# Design review: a minibinder against a Thermoprotei ferredoxin

The starting design was an 85-residue minibinder that set two helices and a proline-rich N-terminal loop against a ferredoxin from Thermoprotei, possibly a single domain of that protein.

Target sequence: MAKVVVDKESCIACGVCWALAPDIFELDPVSGKTRVRDPYKKNDDEKQSVGEVPDDLAEVAKNAAASCPTGSIKVE

Starting binder: GPPPPTKKQVNEAYVVAHRKTIEILRDIKNGKDDRSKKDKREFAKDKLKGDRKLLKDFPDQLTDEVKELAKEIIKLSEEVLELLN

Structure prediction before any mutation:
């Protein structure tokens, strides 16, 4: 399992990560920012979205994170 | 693992995301979105601020097509905020 954290405070809601990796990320309908989607979501609030992805999705998550202009996504 | 997305794939992701946002803003403006007035305003405020920052701080990552979509989002977001004022 790889941990995924989206910093909603730095996220500028460009949508690249949920468009590149729709199995992992989705649009937060309130803010338009990115959040981790079910079944991988663990915690989601105004400041951050936290999830865990299986190892076979970790590289997909890392590639989406690398495309974020503000660096708002961390994959550990 | 899979290779990083190409510049073309990143551009396509921007286009997909920006077109989805435009669809939502048009639905809000046309009375086809059922979220609360507060949530409609919050969505528009965040998109307005976000795409202004995208154009200002990260223009080198954007094709002309994405820049035009971002400008359309800014315009639609401003219209939603005025409508729901």
């Amino acid at each position: 399992m790889a941990k995924v954290v989206v910093d909603k405070e730095s996220c500028i809601a460009c949508g690249v990560c949920w468009a590149l990796a729709p199995d992992i990320f989705e649009l937060d309908p309130v803010s338009g920012k990115t959040r981790v989607r079910d079944p991988y979501k663990k915690n989601d609030d105004e400041k951050q979205s936290v999830g865990e992805v299986p190892d076979d999705l970790a590289e997909v998550a890392k590639n989406a994170a690398a495309s974020c202009p503000t660096g708002s996504i961390k994959v550990e | 693992g899979p290779p990083p997305p190409t510049k073309k794939q990143v551009n396509e992701a921007y286009v997909v995301a920006h077109r989805k946002t435009i669809e939502i803003l048009r639905d809000i403006k046309n009375g086809k979105d059922d979220r609360s007035k507060k949530d409609k305003r919050e969505f528009a405020k965040d998109k307005l601020k976000g795409d202004r920052k995208l154009l200002k701080d990260f223009p080198d990552q954007l094709t002309d097509e994405v820049k035009e979509l971002a400008k359309e989002i800014i315009k639609l977001s401003e219209e939603v905020l005025e409508l729901l004022n």

The N-terminal loop lay against target L20, E59, V60 and N63. Helix 1 covered the target from C14 to L20, while helix 2 reached its I12, A13, S31, G32, P69 and T70. All structures and outcomes here were computed, with nothing measured in an assay.

Each candidate made one swap in the baseline, the best binder design up to that point.

## 1. D to H at position 51

D51, in helix 2, had no steady contact with the target. Predicted binding after the swap to H remained comparable, and the baseline stood. H51 only grazed target I12, A13 and C14, probably too lightly to matter.

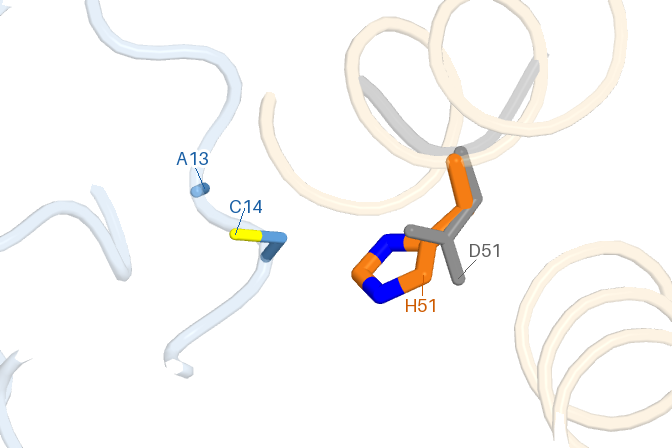
D to H at position 51, with the old side chain gray, the new one orange, and target A13 and C14 blue. Each close-up shows one of several predicted models, with close polar atoms joined by dashes; the text follows the consensus of the predictions, so the two can differ.

## 2. F to Y at position 43

F43, in helix 2, rested against target G32. With Y there, computed binding moved downward, and F stayed. Y43 met target S31 and G32, and binder R35 gained a hydrogen bond to the target's V30 backbone, but binder F58 left target I12. Accommodating the hydroxyl may have shifted the helix.

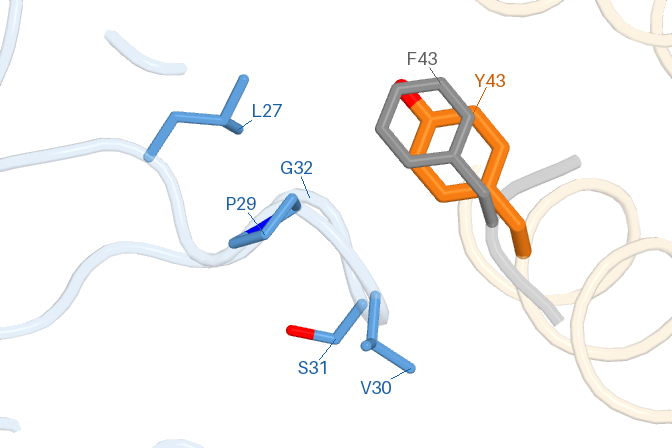
F to Y at position 43, near target L27, V30, S31 and G32.

## 3. P to S at position 4

P4, in the N-terminal loop, brushed target N63. With S in its place, the target was predicted to be held about equally tightly, so the swap was not kept. S4 made the same light contact, suggesting that the proline ring contributed little.

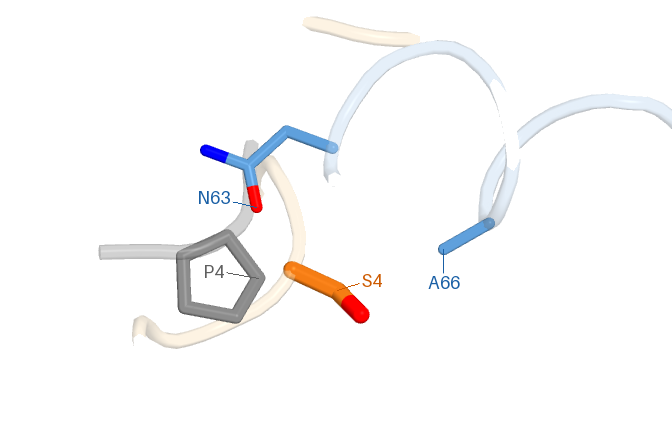
P to S at position 4, near target N63 and A66.

## 4. D to E at position 34

D34, in the loop between helices 1 and 2, made no lasting target contact. The E variant's modelled affinity was similar to the baseline's, and D stayed. The longer acid did not engage the target either, although binder D46 picked up target K33.

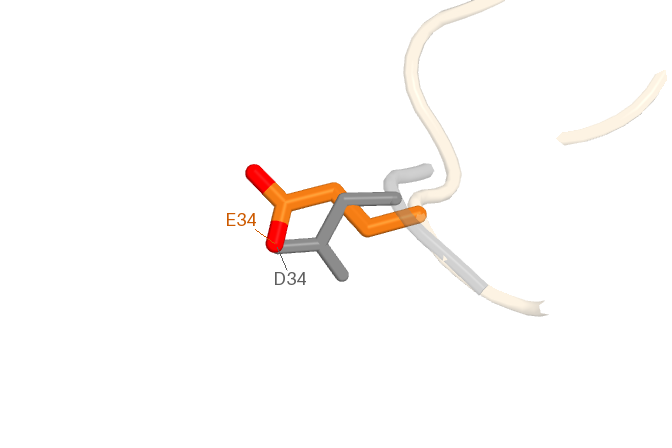
D to E at position 34, with no target residue close enough to show.

## 5. K to V at position 20

K20, in helix 1, lay against target W18. Predicted binding improved after the swap to V, which entered the baseline. V20 kept that contact, and binder E42 now reached target V30. A compact nonpolar group plausibly suited the indole ring better than a flexible, charged chain.

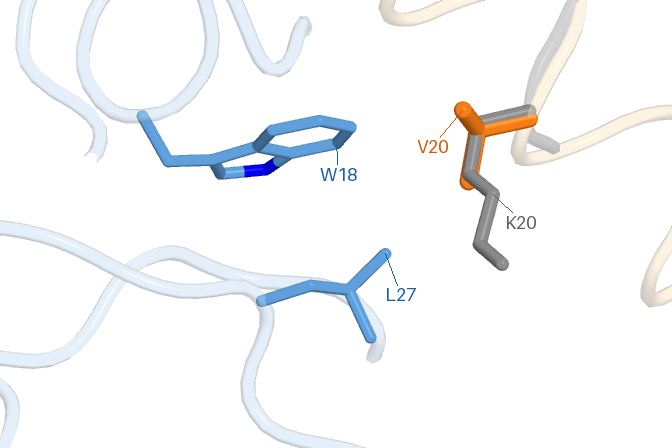
K to V at position 20, near target W18 and L27.

## 6. P to S at position 5

P5, in the N-terminal loop, sat against target L20 and N63. The swap to S sent computed binding downward and was dropped. S5 kept L20 but lost N63. The proline ring probably supplied both nonpolar surface and useful stiffness.

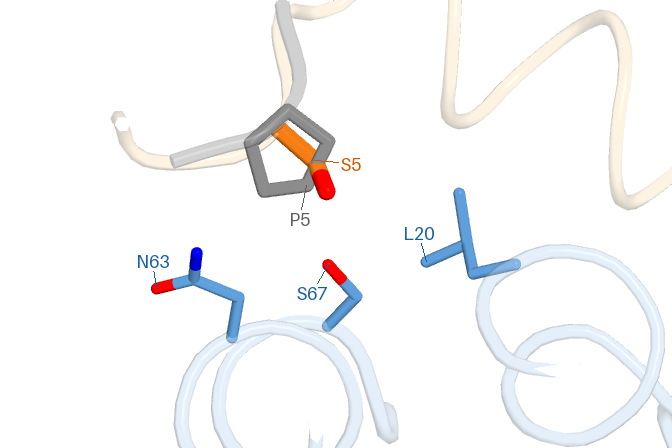
P to S at position 5, near target L20, N63 and S67.

## 7. R to K at position 35

R35, in the connecting loop, hydrogen-bonded to the backbone of target P29. With K, the target was expected to be held more tightly, and the swap was carried forward. K35 gave up the hydrogen bond and merely skimmed P29, so the contacts did not explain the gain.

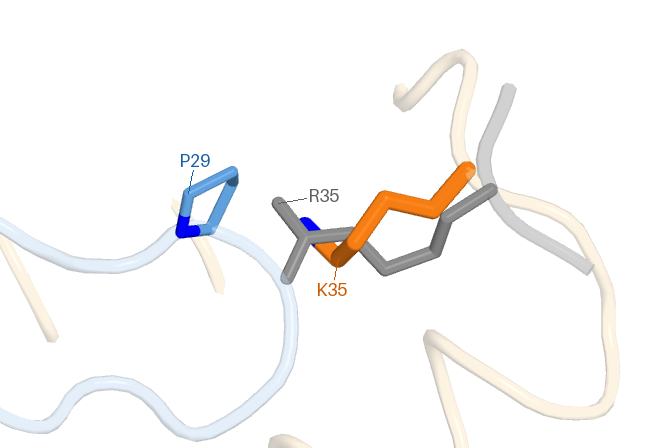
R to K at position 35, near target P29.

## 8. V to M at position 16

Binder V16, in helix 1, touched target A19. The M variant's predicted affinity roughly matched the baseline's, and V stayed. M16 met the same alanine, its extra length apparently finding nothing more to cover.

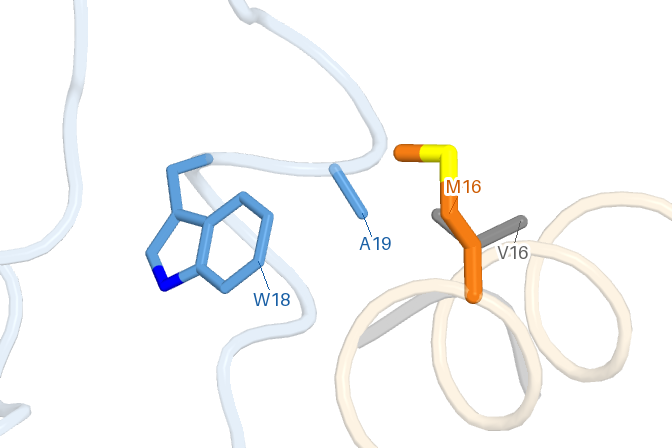
V to M at position 16, near target W18 and A19.

## 9. E to L at position 42

E42, in helix 2, leaned on target V30. Modelled binding remained comparable after the swap to L, which was set aside. L42 hardly reached V30, suggesting that neither this contact nor the charge mattered much.

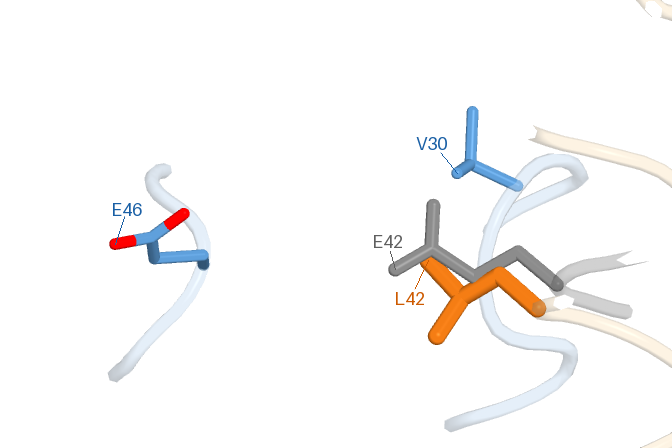
E to L at position 42, near target V30 and E46.

## 10. K to Y at position 53

K53, in helix 2, lay alongside target I12. Predicted binding fell with Y, so K remained. Y53 still met I12, but binder F58 no longer did. The added ring may have crowded the phenylalanine away from their shared partner.

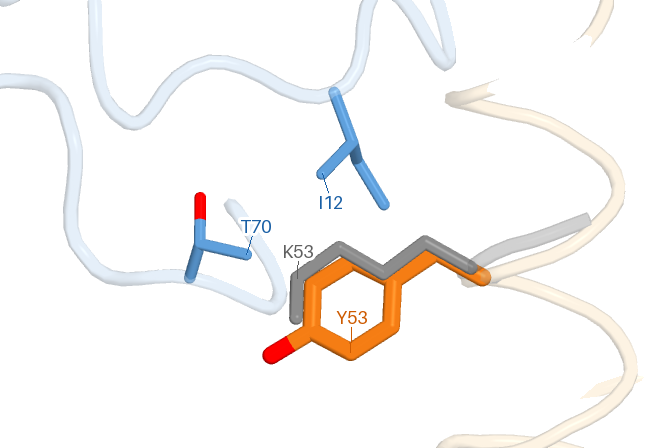
K to Y at position 53, near target I12 and T70.

## 11. A to F at position 13

Binder A13, in helix 1, contacted target V16, A19 and L20. With F, the target was predicted to be held far more weakly, and the swap was rejected. F13 kept target A19 and L20 but lost V16. The ring was probably too large to let the helices sit close together.

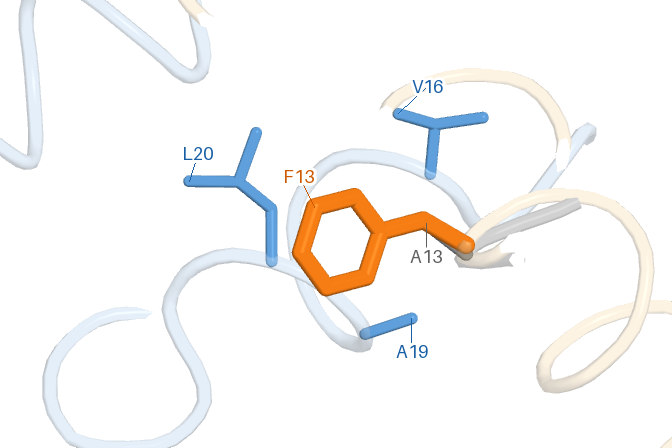
A to F at position 13, near target V16, A19 and L20.

## 12. Y to D at position 14

Y14, in helix 1, covered target C14 and V16. The D variant's computed affinity was far lower, and Y stayed. Of those partners, D14 retained only V16. Binder K35 gained a hydrogen bond to the target's P29 backbone, but binder V16 left target A19. Target V30 also lost its contact with binder E42 and a backbone hydrogen bond with binder F43. Replacing a broad ring with a short acid on a nonpolar patch likely unsettled the wider interface.

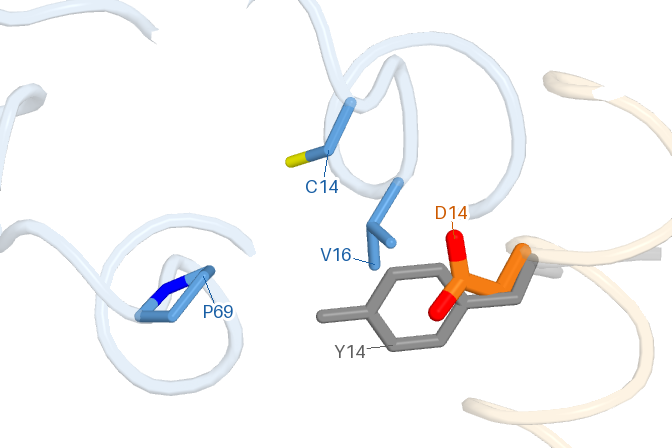
Y to D at position 14, near target C14, V16 and P69.

## 13. G to M at position 50

G50, in helix 2, made glancing contact with target I12. Predicted binding deteriorated sharply after the swap to M, leaving the baseline unchanged. M50 pressed against target I12, A13 and C14, but binder E42 and F43 lost their hold on target V30, including the backbone hydrogen bond. The new side chain seemingly wedged helix 2 away, so added local contact came at a greater cost elsewhere.

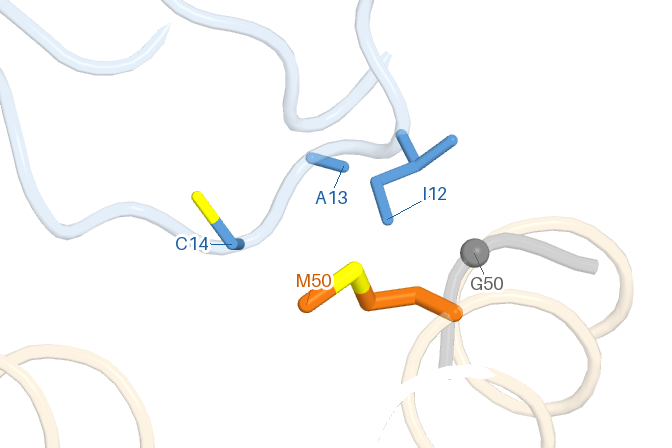
G to M at position 50, near target I12, A13 and C14.

## 14. F to V at position 43

In this baseline, F43 contacted target L27, V30 and G32, and its backbone hydrogen-bonded to that of V30. Computed binding dropped steeply with V, which was discarded. V43 only brushed target P29, V30 and S31, and binder E42 lost V30. Valine was probably too short to fill the ring's space.

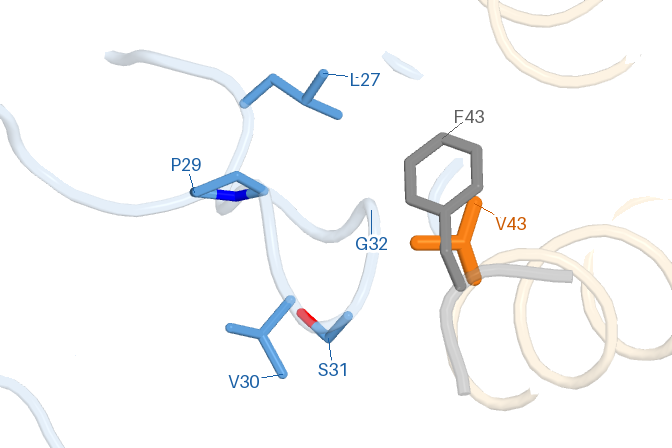
F to V at position 43, near target L27, P29, V30, S31 and G32.

## 15. F to L at position 43

The same F43, against target L27, V30 and G32, was next swapped to L. The target was expected to be held much more weakly, so F remained. L43 made only faint contacts along target P29 to G32, and binder E42 again lost V30. Hydrophobicity alone seemed insufficient without the ring's reach and flat shape.

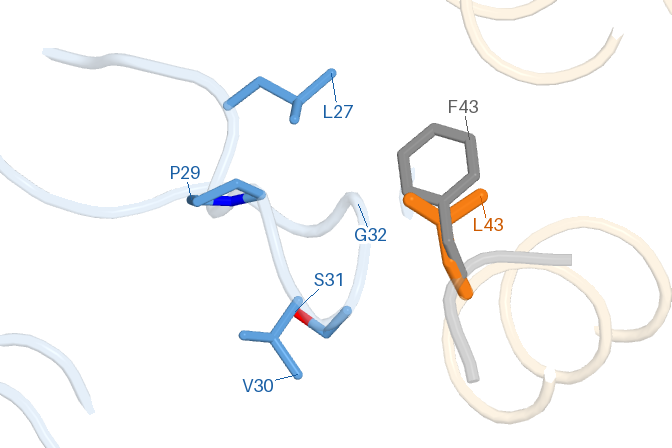
F to L at position 43, near target L27, P29, V30, S31 and G32.

## 16. A to M at position 13

Binder A13 faced the target helix bearing V16, A19 and L20. The M variant's modelled affinity was far below the baseline's, and A stayed. M13 lost target V16 while keeping A19 and L20, and binder V16 came off target A19. As with F, bulk was the likely problem, even in a flexible chain.

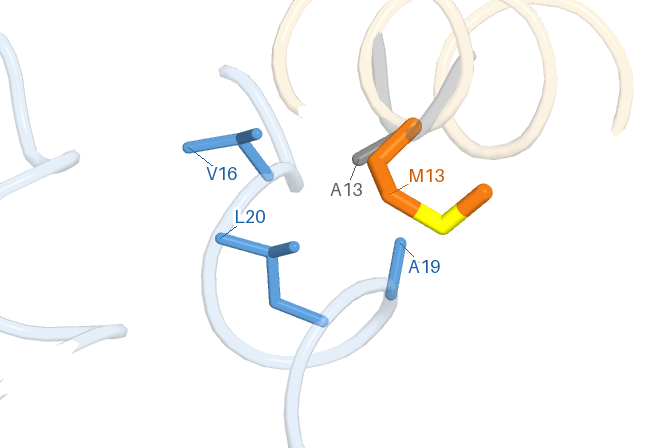
A to M at position 13, near target V16, A19 and L20.

## 17. D to N at position 46

D46, in helix 2, rested on target S31. Predicted binding improved after the swap to N, which joined the baseline. N46 hydrogen-bonded to the S31 backbone and contacted target K33, while binder E42 moved from target V30 to S31. Unlike a carboxylate, an amide can donate a hydrogen bond to a backbone carbonyl, which may explain the gain.

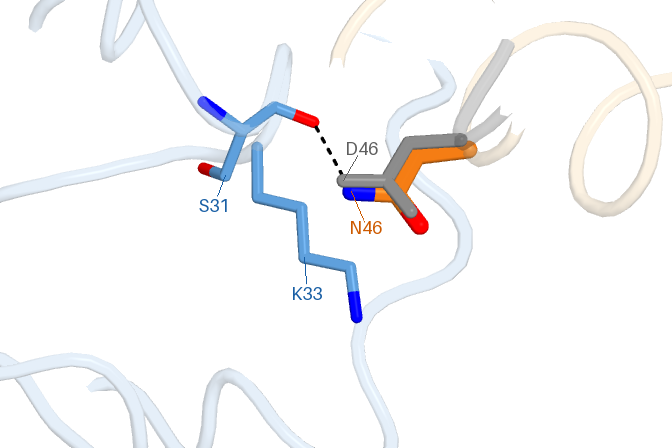
D to N at position 46, near target S31 and K33.

## 18. E to L at position 42

E42 now lay against target S31, and L was tried in this new setting. Computed binding showed no clear movement, so E stayed. L42 kept the S31 contact, while binder F43 lost its backbone hydrogen bond to target V30. The position again appeared to tolerate either side chain.

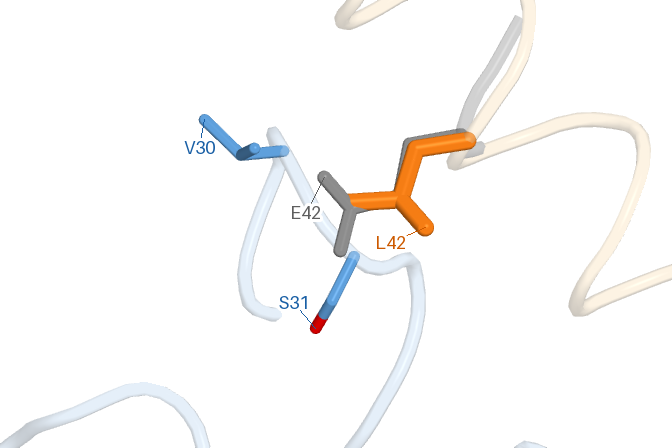
E to L at position 42, near target V30 and S31.

## The final design and what the target wants

The best design combined K to V at position 20, R to K at position 35 and D to N at position 46. It was predicted to bind far better than the start, and its interface was modelled with confidence.

Final binder: GPPPPTKKQVNEAYVVAHRVTIEILRDIKNGKDDKSKKDKREFAKNKLKGDRKLLKDFPDQLTDEVKELAKEIIKLSEEVLELLN

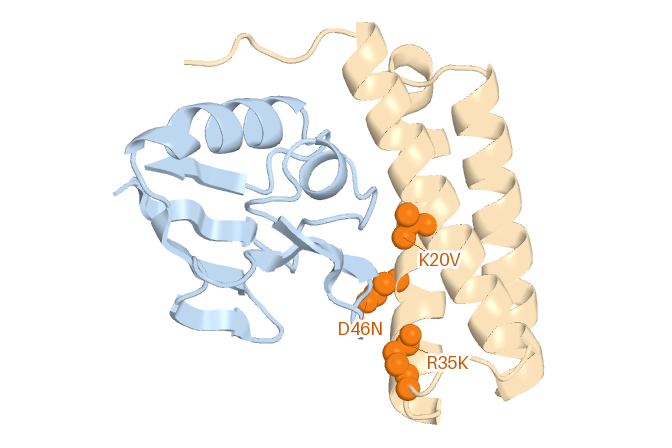
The final complex, with the target pale blue, the binder pale orange, and side chains that differ from the start as orange spheres.

On helix 1, the predictions favored a close, largely nonpolar fit: a small A at position 13 against target A19 and L20, an aromatic Y at 14 over target C14 and V16, and a compact V at 20 on target W18. On helix 2, they favored F at 43 against target L27, V30 and G32, an amide at 46 for the target's S31 backbone, G at 50, and K over Y at 53, where it shared target I12 with binder L54 and F58. In the loops, they preferred P at 5 and, for unclear reasons, K at 35. Binder positions 4, 16, 34, 42 and 51 tolerated the swaps tried.

The predictions argued most strongly against bulk at binder positions 13 and 50, a short acid at 14, and smaller aliphatic side chains at 43.